The target is the DUF6922 domain-containing protein from Puia dinghuensis.

Target sequence: MKNTLSPKNEAKSENPNLPPRLFWEFIYEKMKWQTGYETVIERVLDRGNDHEIEELIRFYGWDKVLMVLKDRPIYLMDHCIERACKLFGINKEDTVCYKRKVERGHGWL

Starting binder sequence: NIKSETGLTLEQLKDALEKVKDAYDKVKNLSKEEARKLLKKLIEQKKKYEGFMNKVREKQESDMPQEYLGILFSIVDVLDEVIEIAEKKIQ

Backbone model:
Amino acid sequence: MKNTLSPKNEAKSENPNLPPRLFWEFIYEKMKWQTGYETVIERVLDRGNDHEIEELIRFYGWDKVLMVLKDRPIYLMDHCIERACKLFGINKEDTVCYKRKVERGHGWL
Amino acid sequence: NIKSETGLTLEQLKDALEKVKDAYDKVKNLSKEEARKLLKKLIEQKKKYEGFMNKVREKQESDMPQEYLGILFSIVDVLDEVIEIAEKKIQ
Repeated sequence: MKNTLSPKNEAKSENPNLPPRLFWEFIYEKMKWQTGYETVIERVLDRGNDHEIEELIRFYGWDKVLMVLKDRPIYLMDHCIERACKLFGINKEDTVCYKRKVERGHGWL
Repeated sequence: NIKSETGLTLEQLKDALEKVKDAYDKVKNLSKEEARKLLKKLIEQKKKYEGFMNKVREKQESDMPQEYLGILFSIVDVLDEVIEIAEKKIQ
């Protein structure tokens, strides 16, 4: 009888290799990476560098990050939505975020 | 009871963050005089949200909604950047 443990369960329980500076308002060791994924993804797409975005995609997977970018009501700064959409090969006009930014106009204060 | 500490709903915080991000997108294209006027508003808003942040941090040990706290701190973080850009335009 072969005792084979699935390493993928252990890999999903690990923390992403993301710097504490992105999450300085939290107790980093108590971060809820799996249940709070939408907040983490928005933060990294908006405030992270290219390497951190690559780690985000490695940890959550391409499809989950893309789903959040396209379909969730996150709100990114203009240059961040351009960068993310270019990376995923999609039009910014197809994202909920961009549609929301257009609809808001210039109510910035 | 995070709402009772700040008086703001999650939706109101999301709207505030979106407004600050919109300010970020526009600040580099403002005139010097427009930037000066914006800077006064930004400093006032930063004091307000830093106050809220301090109250919420005092209660972080509970099962605090990660989203609410994250949005509040993001408001302060983006405000700091907009302020820095506005100050440079005035100089």

All structures and binding effects described here are computed predictions, and none has been measured.

Problem: Is the interaction with the target likely to be reinforced by Leu38→Val/Gly70→Ser/Phe73→Leu?

Solution: No, it is likely left as is, so the starting design remains the baseline for comparison. In binder helix 3, the shorter Val38 keeps target Leu109 but loses Trp108. In helix 4, position 70 trades a backbone hydrogen bond to target Arg43 for a serine hydrogen bond to Glu25, while Leu73 rests on target Trp24 and Glu25 as phenylalanine does. Gains and losses may cancel.

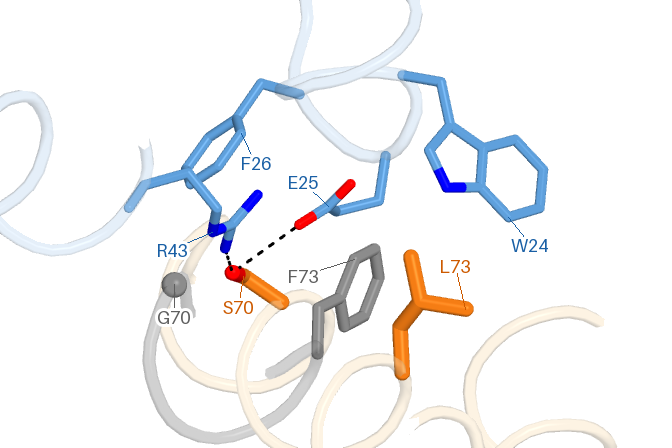
Gly70→Ser/Phe73→Leu, with old side chains in gray, new ones in orange and target Trp24, Glu25, Phe26 and Arg43 in blue. Each close-up shows one of several predicted models, with close polar atoms joined by dashes; a bond that most other predictions lack is treated as absent in the text.

Problem: Were the binder to carry Lys26→Glu/Glu61→Asp/Asp77→Glu, how would it fare against the target?

Solution: Likely worse than the baseline. Position 26, in helix 2, reverses its charge and moves from target Trp108 to His106. Loop position 61 makes no lasting contact either way, and Glu77, in helix 4, preserves the salt bridge to target Arg47. Binder Lys19 also loses Trp108, so a looser hold on that ring may contribute.

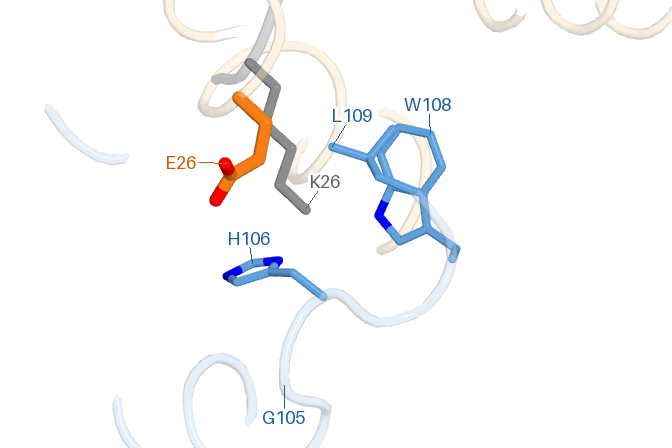
Lys26→Glu with target Gly105, His106, Trp108 and Leu109.

Problem: How does the Lys21→Tyr mutant compare with the baseline in affinity?

Solution: It is predicted to fall far short. From helix 2, Lys21 forms salt bridges with target Glu42 and Asp46, hydrogen-bonds to the Tyr75 backbone and lies against Tyr75 and Met77. Tyrosine only leans on Tyr75 and Arg104, and binder Asp15 and Glu18 lose their salt bridges to Arg104. A bulky neutral ring apparently cannot replace a slender, positive side chain between two acids.

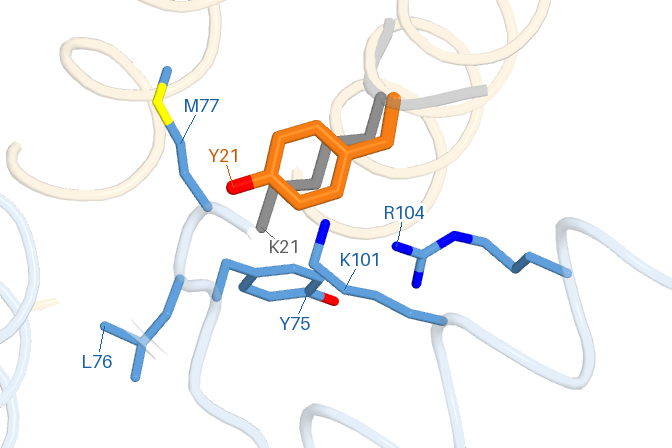
Lys21→Tyr, with the old binder laid onto the new pose, near target Tyr75, Met77 and Arg104.

Problem: What would you expect Ser62→Glu to do to the strength of binding, if anything?

Solution: Probably nothing. Serine in this binder loop has no stable partner, and glutamate only grazes target Lys30, presumably too lightly for the opposite charges to matter. The baseline stands.

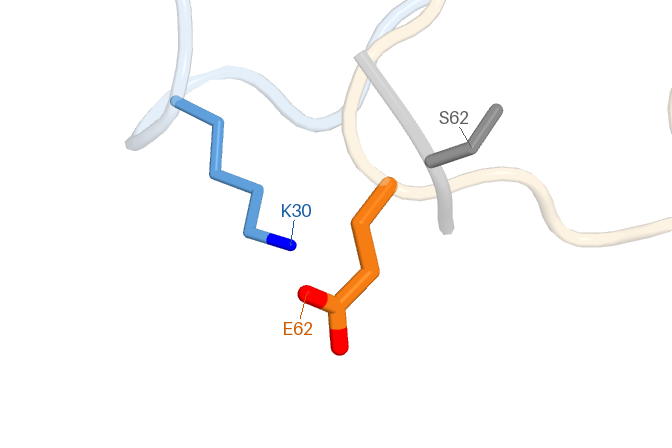
Ser62→Glu with target Lys30.

Problem: Would you expect Asp22→Ile to help this binder engage the target?

Solution: No, it should hinder engagement severely. Asp22, in helix 2, pairs with target Lys101 and Arg104, hydrogen-bonds to Tyr75 and touches Trp108. Isoleucine merely rests against Arg104. Having neither charge nor a hydrogen-bonding side chain, it probably leaves this basic patch unsatisfied.

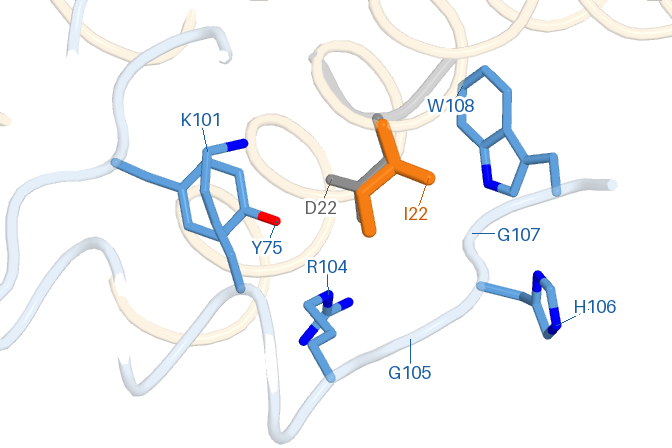
Asp22→Ile with target Tyr75, Lys101, Arg104 and Trp108.

Problem: Is the interaction likely to be reinforced by Glu18→Lys?

Solution: No, it is likely undermined. Glu18, one helical turn before Asp22, forms salt bridges with target Arg100 and Arg104. Lysine still lies along target Tyr75 and Arg104, but it gives up both bridges and brings a positive charge close to Arg100. With the packing preserved, charge is the probable cause.

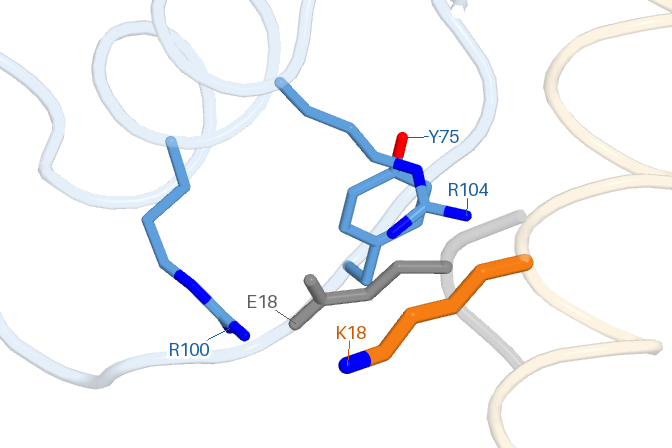
Glu18→Lys with target Tyr75, Arg100 and Arg104.

Problem: Were the binder to carry Lys19→Gln/Asp25→Asn/Gln66→Val, how would it fare?

Solution: Likely far worse, and the model finds no reliable bound arrangement from which to read new contacts. In the baseline, Lys19 touches target Trp108 and Gln66 touches target Phe26. Asp25 hydrogen-bonds to the backbone of target Asp78 and pairs with Lys101. Neutral asparagine cannot form that salt bridge, but any of the three replacements could be responsible.

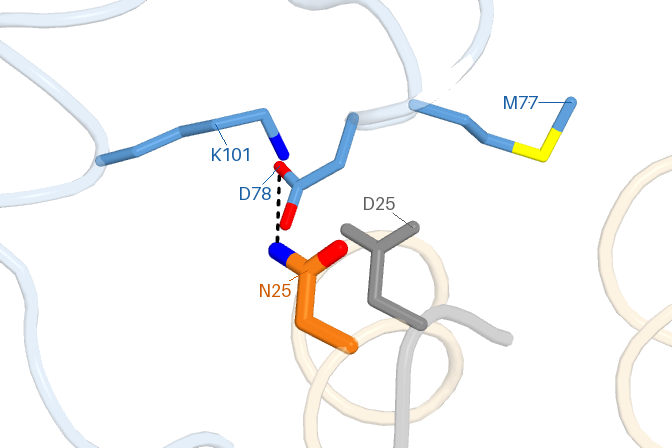
Asp25→Asn with target Met77, Asp78 and Lys101.

Problem: How does the Gln66→Met mutant compare with the baseline in affinity?

Solution: It is predicted to outperform the baseline, and takes its place. Glutamine at this helix 4 position contacts only target Phe26, whereas methionine also reaches Met31 and Thr39. A flexible, nonpolar side chain seems to fill this largely hydrophobic patch better than an amide. Elsewhere, binder Lys41 and Leu42 settle against target Trp108, though they also do so in the Ser62→Glu mutant without apparent benefit.

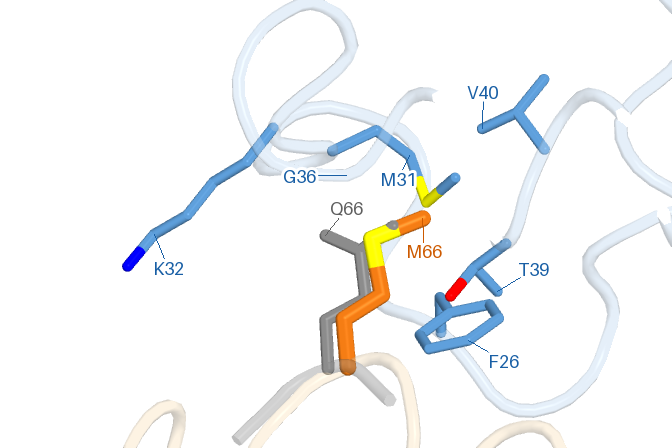
Gln66→Met with target Phe26, Met31 and Thr39.

Problem: What would you expect Lys19→Gln/Lys26→Glu/Ser74→Gln to do to binding?

Solution: Probably weaken it greatly. In helix 2, Lys19 rests on target Trp108 and Lys26 on His106, and their replacements only brush this target loop. Binder Val20, Lys41 and Leu42 lose Trp108 too. In helix 4, Gln74 touches target Arg43 without serine's hydrogen bond. The grip appears to loosen at both sites.

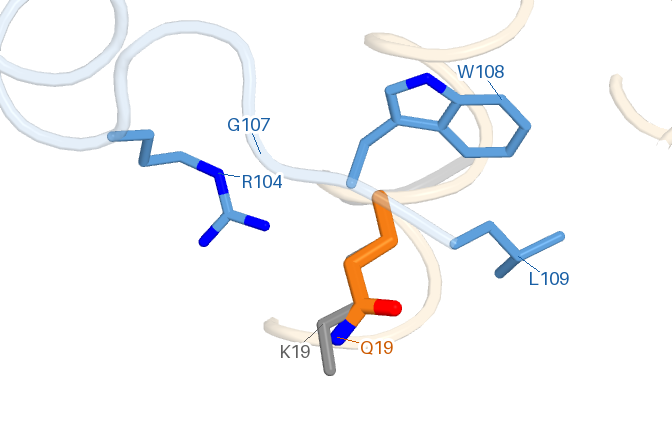
Lys19→Gln with target Arg104, Gly107, Trp108 and Leu109.

Problem: Would you expect Lys19→Gln/Ser74→Gln/Asp77→Glu to help the binder engage?

Solution: No, it should hinder engagement. Gln19 now hydrogen-bonds to target Trp108, and Glu77 keeps the salt bridge to target Arg47, but Gln74 again lacks the hydrogen bond to Arg43. The loss is milder than in the previous mutant, which suggests that Lys26→Glu is less well tolerated than Asp77→Glu.

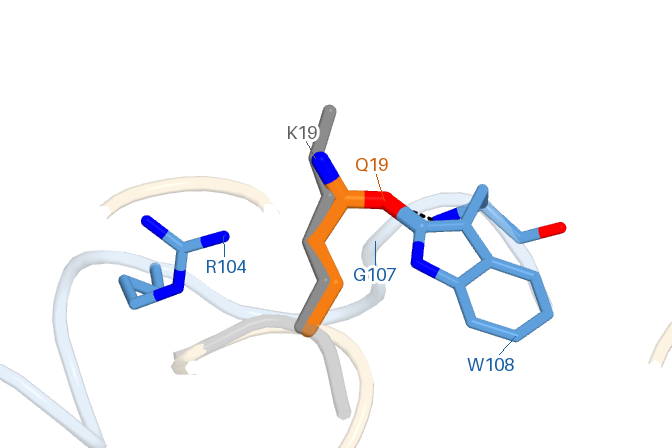
Lys19→Gln with target Arg104, Gly107 and Trp108.

Problem: Is the interaction likely to be reinforced by Ser62→Glu/Leu69→Arg/Asp77→Glu?

Solution: Yes, likely reinforced, and all three replacements join Met66 in the baseline. In helix 4, Arg69 keeps leucine's contacts with target Glu25 and Phe26 and adds a hydrogen bond to the Glu25 backbone, as suits a long chain with a polar tip. Glu77 retains target Arg47 and reaches Trp24, while Glu62 has no steady partner. Arg69 is a plausible source of the gain, but it is never tested alone.

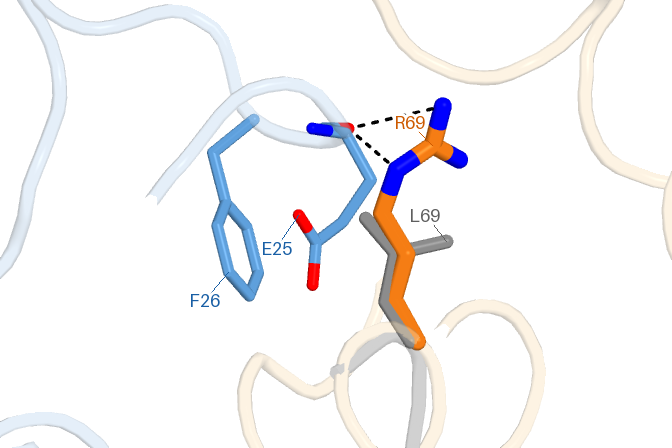
Leu69→Arg with target Glu25 and Phe26.

Problem: Were the binder to carry Asp22→Phe/Tyr24→Ile/Leu38→Tyr, how would it fare?

Solution: Likely far worse, with no trustworthy placement on the target. In the baseline, Tyr24 lies against target Met77 and His79, and Leu38 against Leu109. Phenylalanine, like isoleucine earlier, cannot reproduce the salt bridges from Asp22 to target Lys101 and Arg104. That may be enough, although the other replacements could add to the damage.

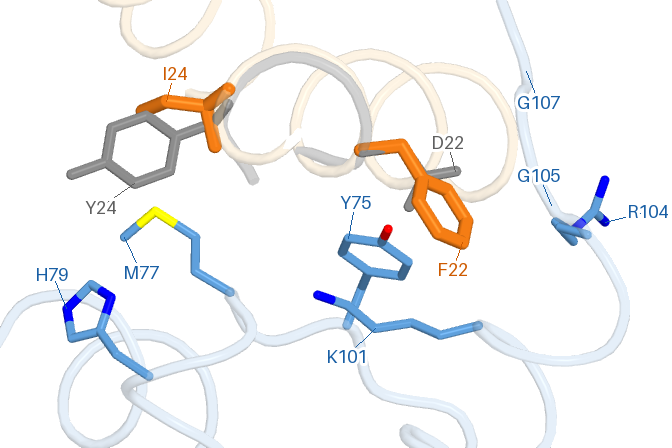
Asp22→Phe/Tyr24→Ile with target Tyr75, Met77, His79, Lys101 and Arg104.

Problem: How does the Asp15→Asn/Gln45→His/Glu61→Asp mutant compare with the baseline in affinity?

Solution: It is predicted to fall far short. Asp15, in helix 2, pairs with target Arg104, Gln45, in helix 3, touches Trp108, and Glu61 skims Ile27 and Lys30. None of the new side chains holds a lasting contact. The missing salt bridge is a reasonable suspect, though this mutant cannot separate the effects.

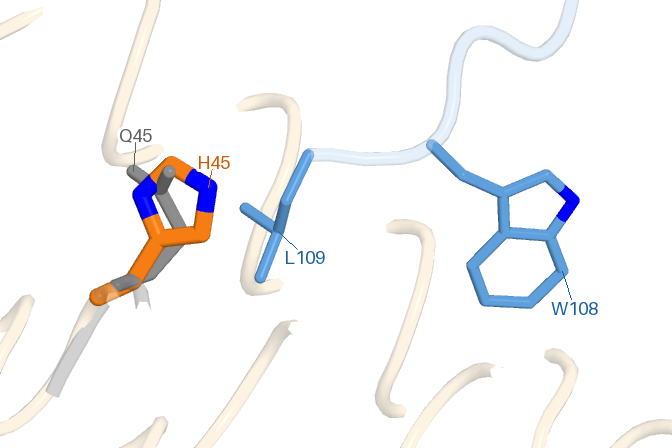
Gln45→His with target Trp108 and Leu109.

Problem: What would you expect Val20→Ile/Tyr24→Asp/Glu67→Lys to do to binding?

Solution: Probably weaken it sharply. In helix 2, Ile20 scarcely reaches target Trp108, on which valine rests, and Asp24 keeps target Met77 but loses His79. In helix 4, Lys67 turns a marginal contact with target Thr39 into a salt bridge with Glu38. That new pairing seems unable to offset the lost packing, perhaps especially that of the tyrosine ring.

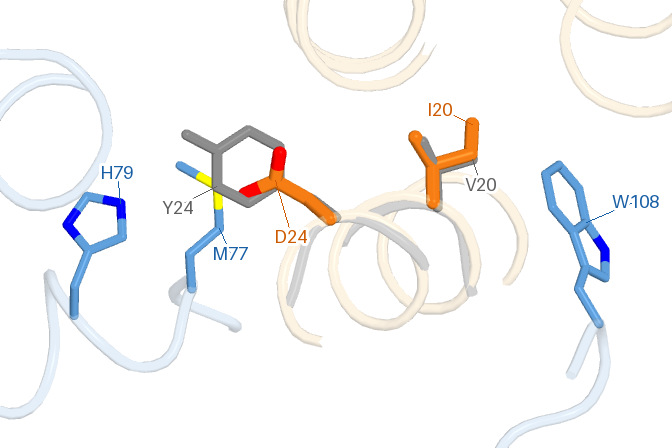
Val20→Ile/Tyr24→Asp with target Met77, His79 and Trp108.

Problem: Would you expect Lys26→Glu alone to help the binder engage?

Solution: No, it should hinder engagement badly. In this baseline, Lys26 hydrogen-bonds to target His106 and lies against Leu109, whereas glutamate only contacts Trp108. The salt bridges from binder Asp15 to target Arg104 and from binder Lys21 to target Glu42 also vanish, suggesting that helix 2 sits less securely. This replacement may therefore contribute to both earlier losses that include it.

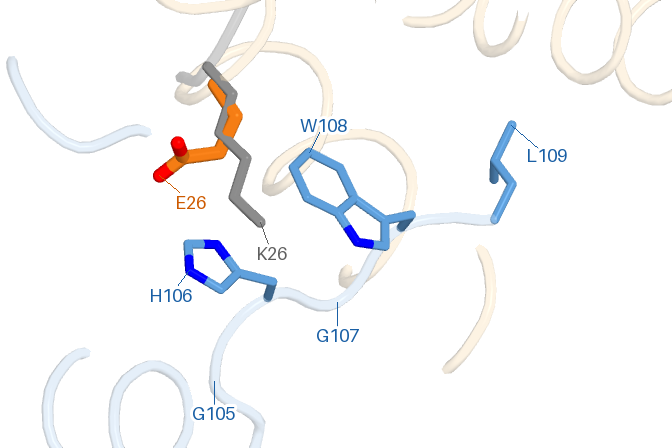
Lys26→Glu with target His106, Trp108 and Leu109.

Problem: Is the interaction likely to be reinforced by Gln45→His alone?

Solution: No, it is likely left as is, and the baseline is kept. Histidine lies against target Trp108 as glutamine does, and the loss of the hydrogen bond between binder Lys26 and target His106 has no evident cost here. The large drop with Asp15→Asn/Gln45→His/Glu61→Asp thus probably depends on one or both of the other replacements.

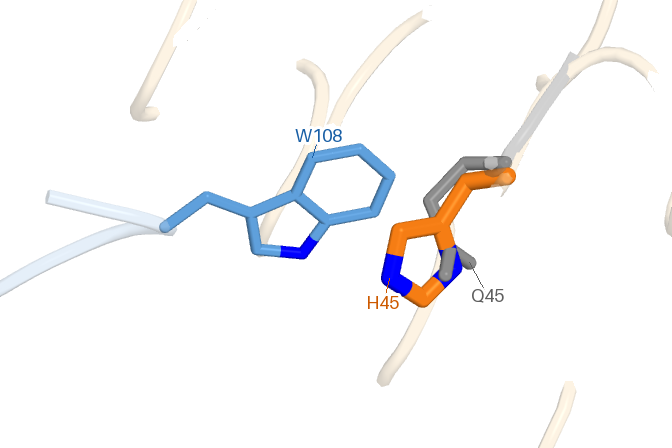
Gln45→His with target Trp108.

The best design overall carries Ser62→Glu/Gln66→Met/Leu69→Arg/Asp77→Glu. It is predicted to bind far better than the starting design, with a confidently modelled interface.

Final binder sequence: NIKSETGLTLEQLKDALEKVKDAYDKVKNLSKEEARKLLKKLIEQKKKYEGFMNKVREKQEEDMPMEYRGILFSIVEVLDEVIEIAEKKIQ

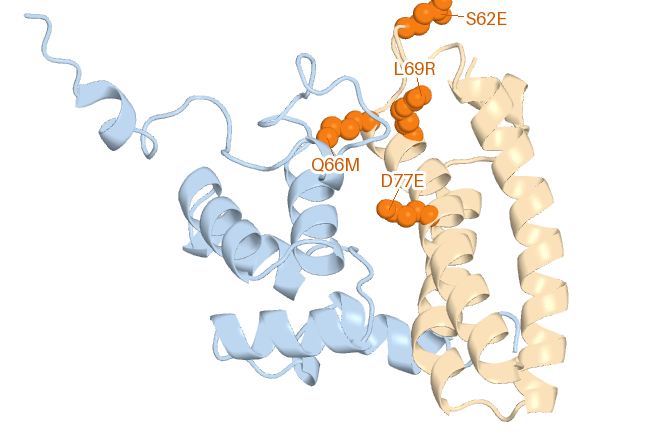
The final complex, with the target in pale blue, the binder in pale orange and the side chains that differ from the start as orange spheres.

The predictions favor a binder whose helix 2 matches the target's charges. Acidic Glu18 and Asp22 meet target Arg100, Lys101 and Arg104, with support from Asp15 and Asp25, while Lys21 pairs with target Glu42 and Asp46. Lysine is preferred to glutamate at binder position 26, beside target His106. Tyr24 covers target Met77 and His79, and helices 2 and 3 together enclose target Trp108 and Leu109, where binder position 45 accepts glutamine or histidine.

On helix 4, the predictions favor a flexible hydrophobic side chain such as Met66 against target Phe26, Met31 and Thr39. With less certainty, they support Arg69 at the backbone of target Glu25, a small hydrogen-bonding Ser74 at Arg43, and acids at binder positions 77 and 81 facing Arg47. The changes they disfavor most clearly are charge reversal at binder positions 18 and 26, an aromatic ring in place of Lys21, and a nonpolar side chain in place of Asp22.